The target was the translesion error-prone DNA polymerase V autoproteolytic subunit from Comamonas.

Target sequence: MQPQPLPLQPLPIDARPCWLIGVSGAVRAGFPSPAEDFSQSPIDISKLLIPHPQATFYFRVSGDSMVLAGLHDQDYVLVDRAIRPEPGHIVVAVWDQDFTIKYLRKRGCFYLEAANPTYPKMVPREGQTLEIFGVARTGLHALPGFNIRPS

Starting minibinder sequence: SDEEVIKQVKEILRIVIPDYADKINLKVGPEDDSDDPILVLHNFKDGLYIHITKNGKVYVYTKEELEKQ

This is the structural model for those sequences.
Amino acid sequence: MQPQPLPLQPLPIDARPCWLIGVSGAVRAGFPSPAEDFSQSPIDISKLLIPHPQATFYFRVSGDSMVLAGLHDQDYVLVDRAIRPEPGHIVVAVWDQDFTIKYLRKRGCFYLEAANPTYPKMVPREGQTLEIFGVARTGLHALPGFNIRPS
Amino acid sequence: SDEEVIKQVKEILRIVIPDYADKINLKVGPEDDSDDPILVLHNFKDGLYIHITKNGKVYVYTKEELEKQ
């Protein structure tokens, strides 16, 4: 039996501009763009995904606790530490010295909740502090025919 | 060309997951004009989905636009 790789850890990103050419699609709302037709103009995807580059880290998703949120095993997630956590956000939290990714909820008190009904709520006990590392902003999912895992 | 698609996708991945960008096995399928994505980025804040196809095309959708397809 061979040991598996270590648990998720925050890894810094390299937020240099990444200009994409030939962007097509029906982007209408929520985009800060002066032009209506993106197929004619470059777009800096790094500004869309990484508004706070000094505060952004990535994690690899492990397990199925967030499948109903669209985060699957072996996906990657960008986490922004500059965003103030609020109920309804997907967060990366420190729980028993491990990182975990869950919904942040509040009913009387703050607690963590999986996007999977087979998982119990994670409620801090008396004297235990719920430590939020950051707010998940973007998930990255590879589809069949494209492998982003280490070989 | 397949090389250009791979290069563009690796540049996106270098930004997002820099420690793994050079370790990724890219497989580009047969040439066709399919708009099917090989990579999807989901921005939770704005509800945007960014699709990257095997031909290097980039599409940005809202959730509403995807549900109409």
């Amino acid at each position: 039996m061979q040991p598996q790789p270590l648990p998720l850890q925050p890894l810094p990103i390299d937020a240099r501009p990444c200009w994409l050419i030939g962007v097509s699609g029906a982007v209408r709302a929520g985009f800060p763009s002066p032009a209506e037709d993106f197929s004619q103009s470059p777009i800096d995807i790094s500004k869309l995904l990484i508004p706070h580059p000094q505060a952004t880290f990535y994690f690899r998703v492990s397990g199925d606790s967030m499948v109903l949120a669209g985060l699957h095993d072996q996906d990657y997630v960008l986490v922004d530490r500059a965003i103030r956590p609020e109920p309804g956000h997907i967060v990366v939290a420190v729980w028993d010295q491990d990182f975990t990714i869950k919904y942040l909820r509040k009913r009387g008190c703050f607690y963590l909740e999986a996007a999977n009904p087979t998982y119990p709520k994670m409620v801090p006990r008396e004297g235990q502090t719920l430590e939020i590392f950051g707010v998940a902003r973007t998930g990255l999912h590879a589809l069949p025919g494209f492998n982003i895992r280490p070989s | 060309s397949d090389e250009e698609v791979i290069k563009q996708v690796k540049e996106i991945l270098r930004i997002v997951i820099p420690d793994y960008a050079d370790k990724i096995n890219l497989k580009v399928g047969p040439e066709d004009d399919s708009d099917d994505p090989i990579l999807v980025l989901h921005n939770f804040k704005d509800g945007l989905y960014i699709h990257i196809t095997k031909n290097g095309k980039v599409y940005v959708y809202t959730k509403e636009e995807l549900e109409k397809q």

All structures and binding effects described here came from computational prediction, not laboratory measurement.

Carrying L39Q, L41Q, F44S and E65Y, the binder was predicted to attach far less firmly and could not be placed reliably. Its strand residues Leu39 and Leu41 had rested on target Leu140, and its loop residue Phe44 against target Leu71 and Ile90. Making all three polar probably removed important hydrophobic packing.

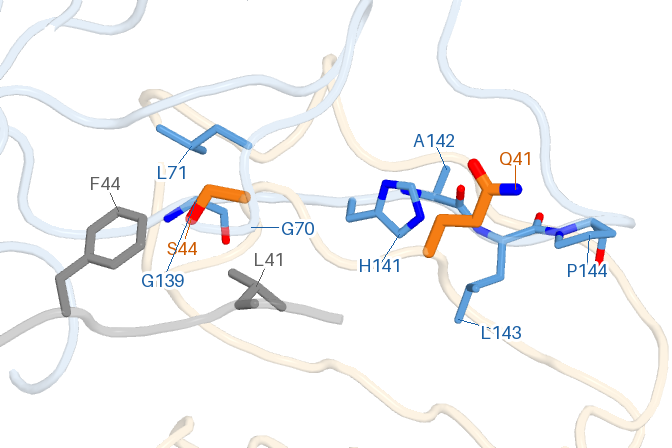
F44S and L41Q on the parent pose near target Leu71 and Gly139, with old side chains gray, new ones orange and target residues blue. Each close-up shows one of several predicted models, with close polar atoms joined by dashes; the text goes by what most predictions agree on, which may be fewer bonds.

Compared with the parent sequence, the Q8I/I15L mutant showed essentially no change in predicted affinity and was not kept. In the binder's first helix, Ile8 only grazed target Leu20, where Gln8 had packed. Leu15 stayed against target Ser46 while trading Cys18 for Ala15 and Ile50.

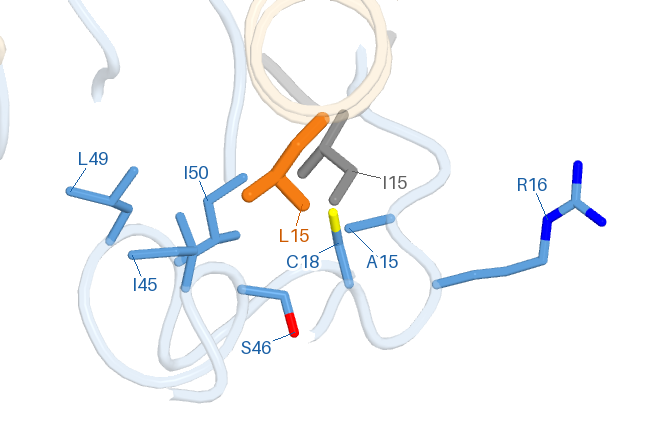
I15L with target Ala15, Cys18, Ser46 and Ile50.

Next came I15F with P37W. Predicted affinity worsened sharply, and no dependable pose emerged. Binder Ile15 had lain against target Cys18 and Ser46, and binder Pro37 against target Leu143. The aromatic rings may have crowded these sites, or losing proline may have loosened the loop.

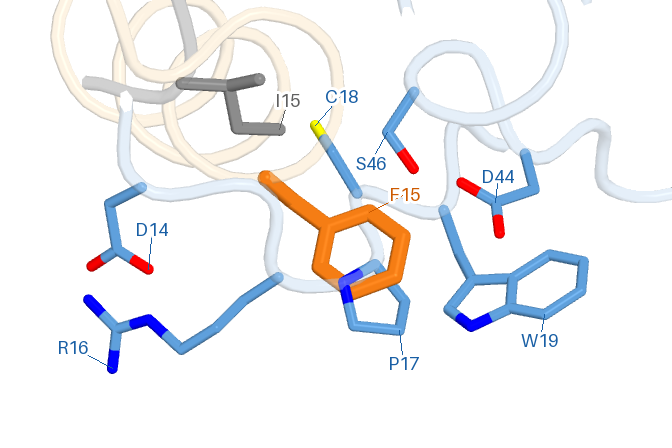
I15F on the parent pose, near target Cys18 and Ser46.

With I15Y and K23S, the binder was expected to hold about as firmly as before, and the parent was retained. The pose shifted, and Tyr15 met target Ile50 instead of Cys18 and Ser46. Binder Lys23 had only skimmed target Arg149 and Pro150, so serine had little to lose.

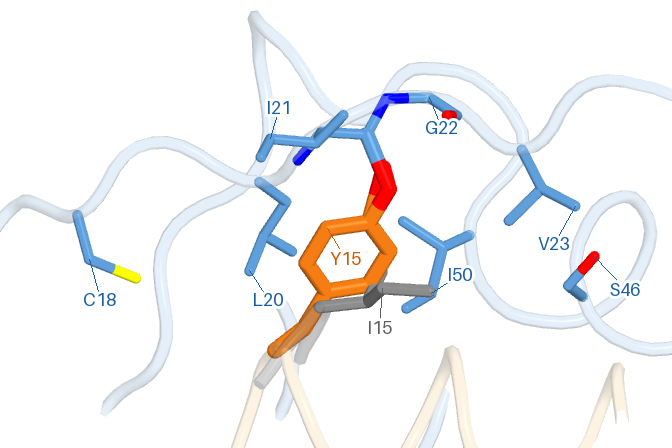
I15Y with target Cys18, Ser46 and Ile50.

Relative to the parent sequence, the L26V/F44H mutant showed a large loss of predicted affinity. Its placement was uncertain, but the shorter valine may have fallen short of target Phe146, which Leu26 had reached. Histidine also offered a more polar ring to target Leu71 and Ile90.

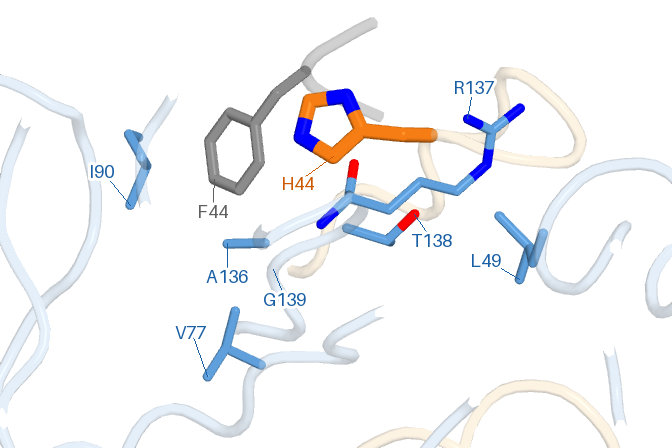
F44H on the parent pose, near target Ile90 and Arg137.

E11D, I38T, L39K and V40L were tried together. Computed affinity fell steeply, leaving the pose unresolved. In the parent, binder Ile38 and Val40 formed backbone hydrogen bonds with target Leu143 and His141, while Leu39 covered target Leu140, Ala142 and Phe146. A lysine charge would plausibly be costly on that nonpolar patch.

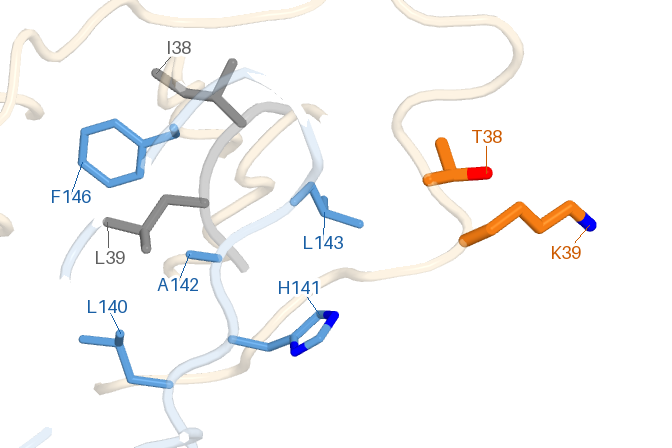
L39K and I38T on the parent pose, near target Leu140, Ala142 and Phe146.

Bearing N25Y and L41W, the binder was predicted to attach much more weakly, with no trustworthy pose. Its Asn25 had scarcely met target Asn147, whereas Leu41 sat on target Leu140 within the paired strands, where tryptophan may have been too bulky.

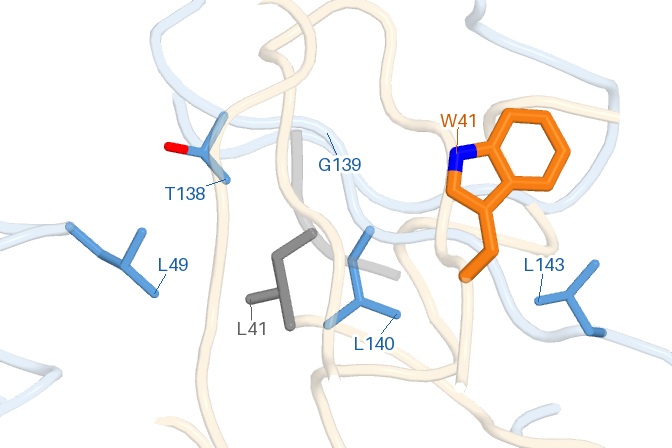
L41W on the parent pose, near target Leu49 and Leu140.

Against the parent sequence, the E11F/I38N mutant showed a severe drop in predicted affinity and no well-defined binding mode. Binder Glu11 had only brushed target Cys18, but Ile38 had leaned on target Phe146, an aromatic surface likely to suit polar asparagine poorly.

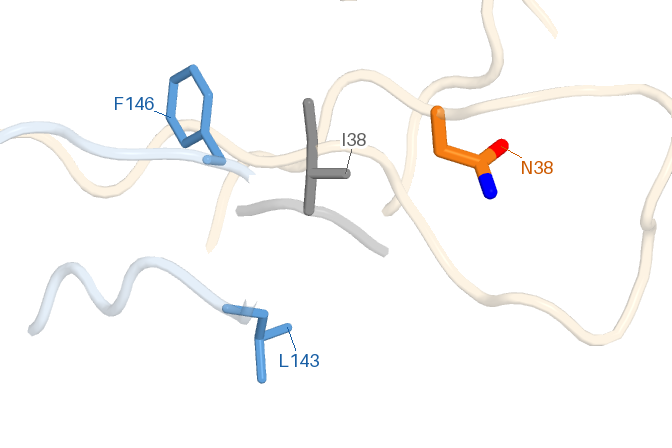
I38N on the parent pose, near target Leu143 and Phe146.

L39T was then paired with F44Y. Modelled affinity worsened greatly, and the new contacts could not be established. Threonine presumably covered less of target Leu140 and Phe146 than leucine had, while the tyrosine hydroxyl may have fitted badly near target Leu71.

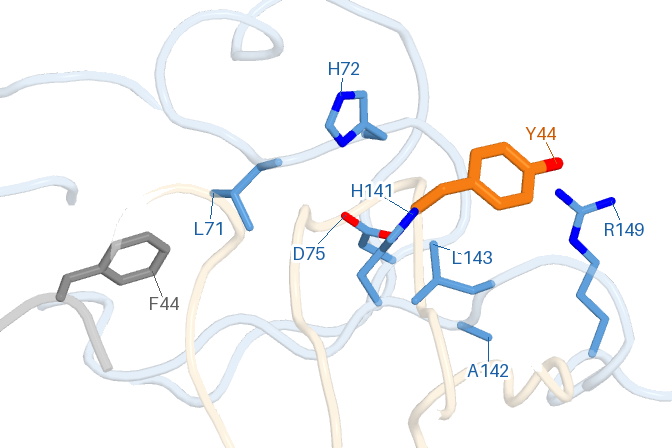
F44Y on the parent pose, near target Leu71, His72 and Asp75.

Carrying L13M, I15L, P37F and Y59V, the binder was expected to attach less firmly, in an uncertain orientation. Its Leu13 and Tyr59 had made only marginal contact, and I15L had been tolerated earlier. Suspicion therefore fell on replacing Pro37 beside target Leu143, although that mutation was never isolated.

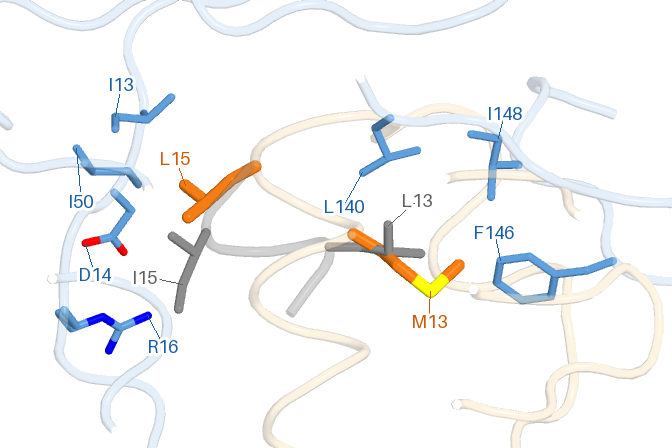
I15L and L13M on the parent pose, near target Ile50, Leu140 and Phe146.

Compared with the parent sequence, the K27D/K45I mutant gained predicted affinity and became the new parent. Binder Lys45 had held a positive charge close to target Arg137. Isoleucine kept that packing, presumably without the repulsion, and also reached target Ile83. Binder Asp27 lightly touched target Gly145 to Asn147, whereas Lys27 had lacked a stable partner.

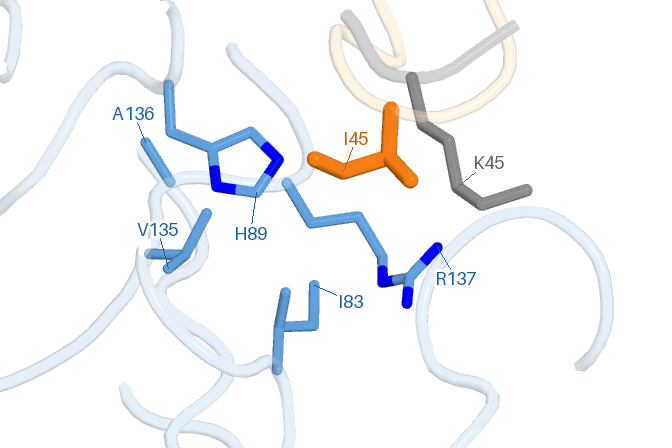
K45I with target Ile83 and Arg137.

E11G, I17A, I38V and F44S followed. Predicted affinity declined sharply. Binder Ser44 kept the backbone bond to target Arg137 and added a hydrogen bond to Ala136, but lost all the packing of the phenyl ring. Binder Ala17 gave up target Tyr58, while Val38 preserved the old contacts. Shrinking the two loop side chains was a likely cause, and glycine may also have weakened the helix.

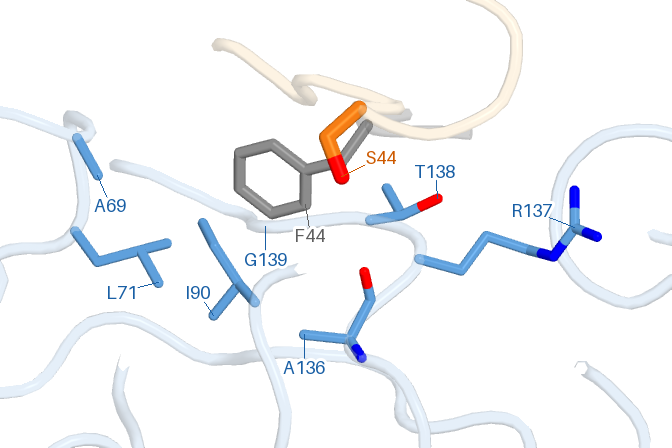
F44S with target Leu71, Ile90, Ala136 and Arg137.

With L39F, F44H, L48F and E65R, the binder was predicted to hold less firmly. Phe39 spread onto target His141 and Phe146, Phe48 settled against target Leu48, and Arg65 reached target Pro34. His44 still met target Leu71 and Ile90 but packed less widely along the neighboring strand, a loss that may have outweighed the additions.

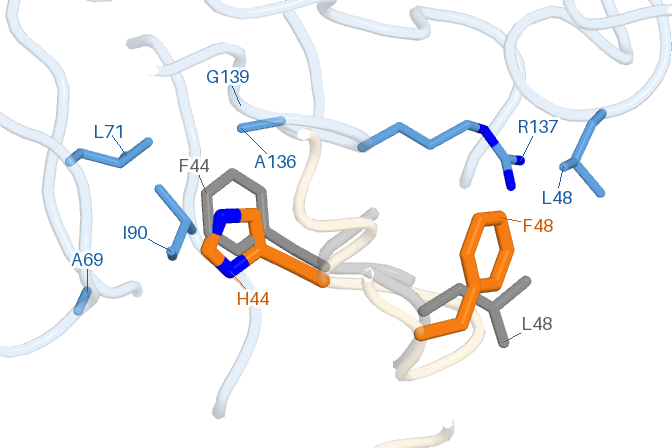
F44H and L48F with target Leu48, Leu71 and Ile90.

Relative to the parent sequence, the Y20E/N25E/F44R/K68R mutant showed higher predicted affinity and was carried forward. Arg44 retained packing against target Leu71 and Ile90 and hydrogen-bonded to the backbone of Ala69, suggesting that its long hydrocarbon stem could stand in for a ring. Glu25 formed a salt bridge with target Arg149, and Glu20 left target Leu6 and Leu11 but hydrogen-bonded to Tyr76. Binder Arg68 made no lasting contact. No single mutation could be credited.

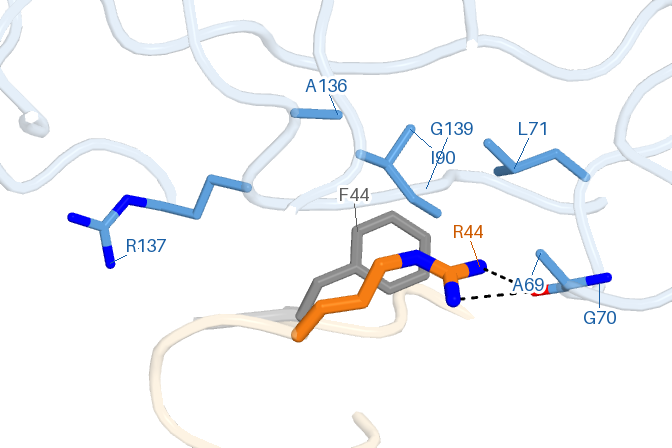
F44R with target Ala69, Leu71 and Ile90.

L26A and I45T were introduced together. Computed affinity worsened greatly, and no reliable complex was obtained. Binder Leu26 had rested on target Phe146, and binder Ile45 on target Ile83 and Arg137. The smaller replacements probably weakened packing at both ends of the paired strands.

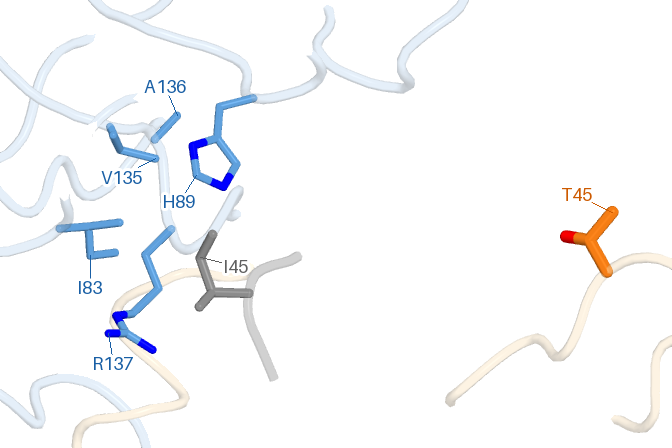
I45T on the parent pose, near target Ile83 and Arg137.

Bearing I15W and D27N, the binder was expected to attach far less firmly. Trp15 reached target Ile45, Leu49 and Ile50, but binder Val16 lost target Ile50. Backbone bonds also disappeared between binder position 27 and target Gly145, and between binder Val58 and target Ser24. The broader tryptophan contact may thus have come with a poorer fit elsewhere.

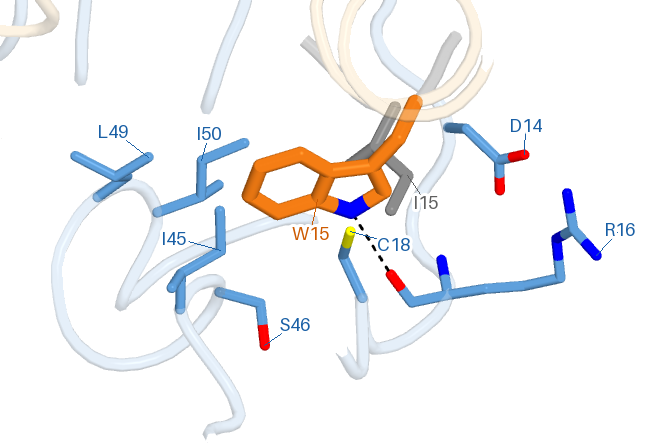
I15W with target Cys18, Ile45, Leu49 and Ile50.

Compared with the parent sequence, the I38L/Y59N mutant showed a gain in predicted affinity and was adopted. Leu38 kept the backbone bond to target Leu143 and the packing against Phe146, and Asn59 still met target Ser24, so the local contacts did not explain the gain. Elsewhere, binder Leu39 and Val60 picked up target Ala142 and Gly25, respectively, and binder Glu65 formed a salt bridge with target Arg28.

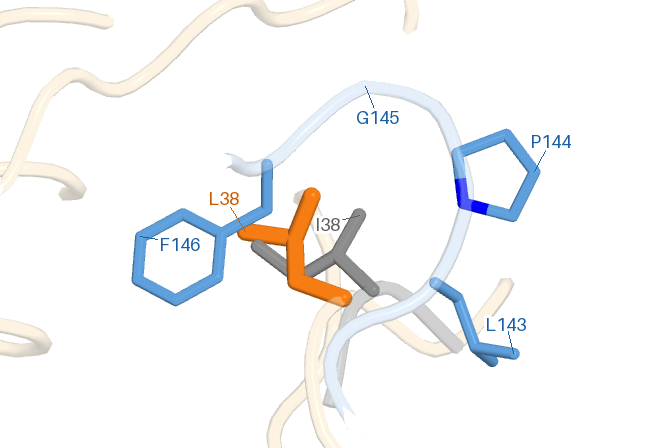
I38L with target Leu143 and Phe146.

This mutant was the best design overall, with predicted binding far better than at the start. It carried Y20E, N25E, K27D, I38L, F44R, K45I, Y59N and K68R.

Final sequence: SDEEVIKQVKEILRIVIPDEADKIELDVGPEDDSDDPLLVLHNRIDGLYIHITKNGKVNVYTKEELERQ

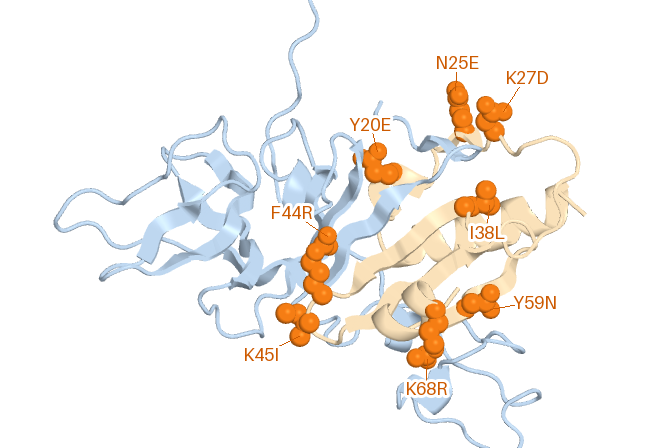
The final complex, with the target pale blue, the binder pale orange and side chains differing from the start as orange spheres.

The predictions favored a binder whose strand at positions 38 to 42 paired with target Gly139 to Leu143, with aliphatic side chains at 26, 38, 39 and 41 covering the surface around target Leu140 and Phe146. Binder position 44 did best with arginine or phenylalanine against target Leu71 and Ile90, and position 45 with isoleucine rather than lysine beside target Arg137. Hydrophobic binder residues at 15 to 18 supplied further packing, with some latitude at 15. Acidic residues accompanied gains at binder positions 20, 25 and 27, near target Tyr76, Arg149 and Gly145, respectively.

Disfavored designs had polar residues at binder positions 38, 39 or 41, tryptophan at 15 or 41, aromatics replacing Pro37, shortened side chains at 17 or 26, or serine, histidine or tyrosine at 44. Because every mutant combined mutations, each of these preferences remained an inference.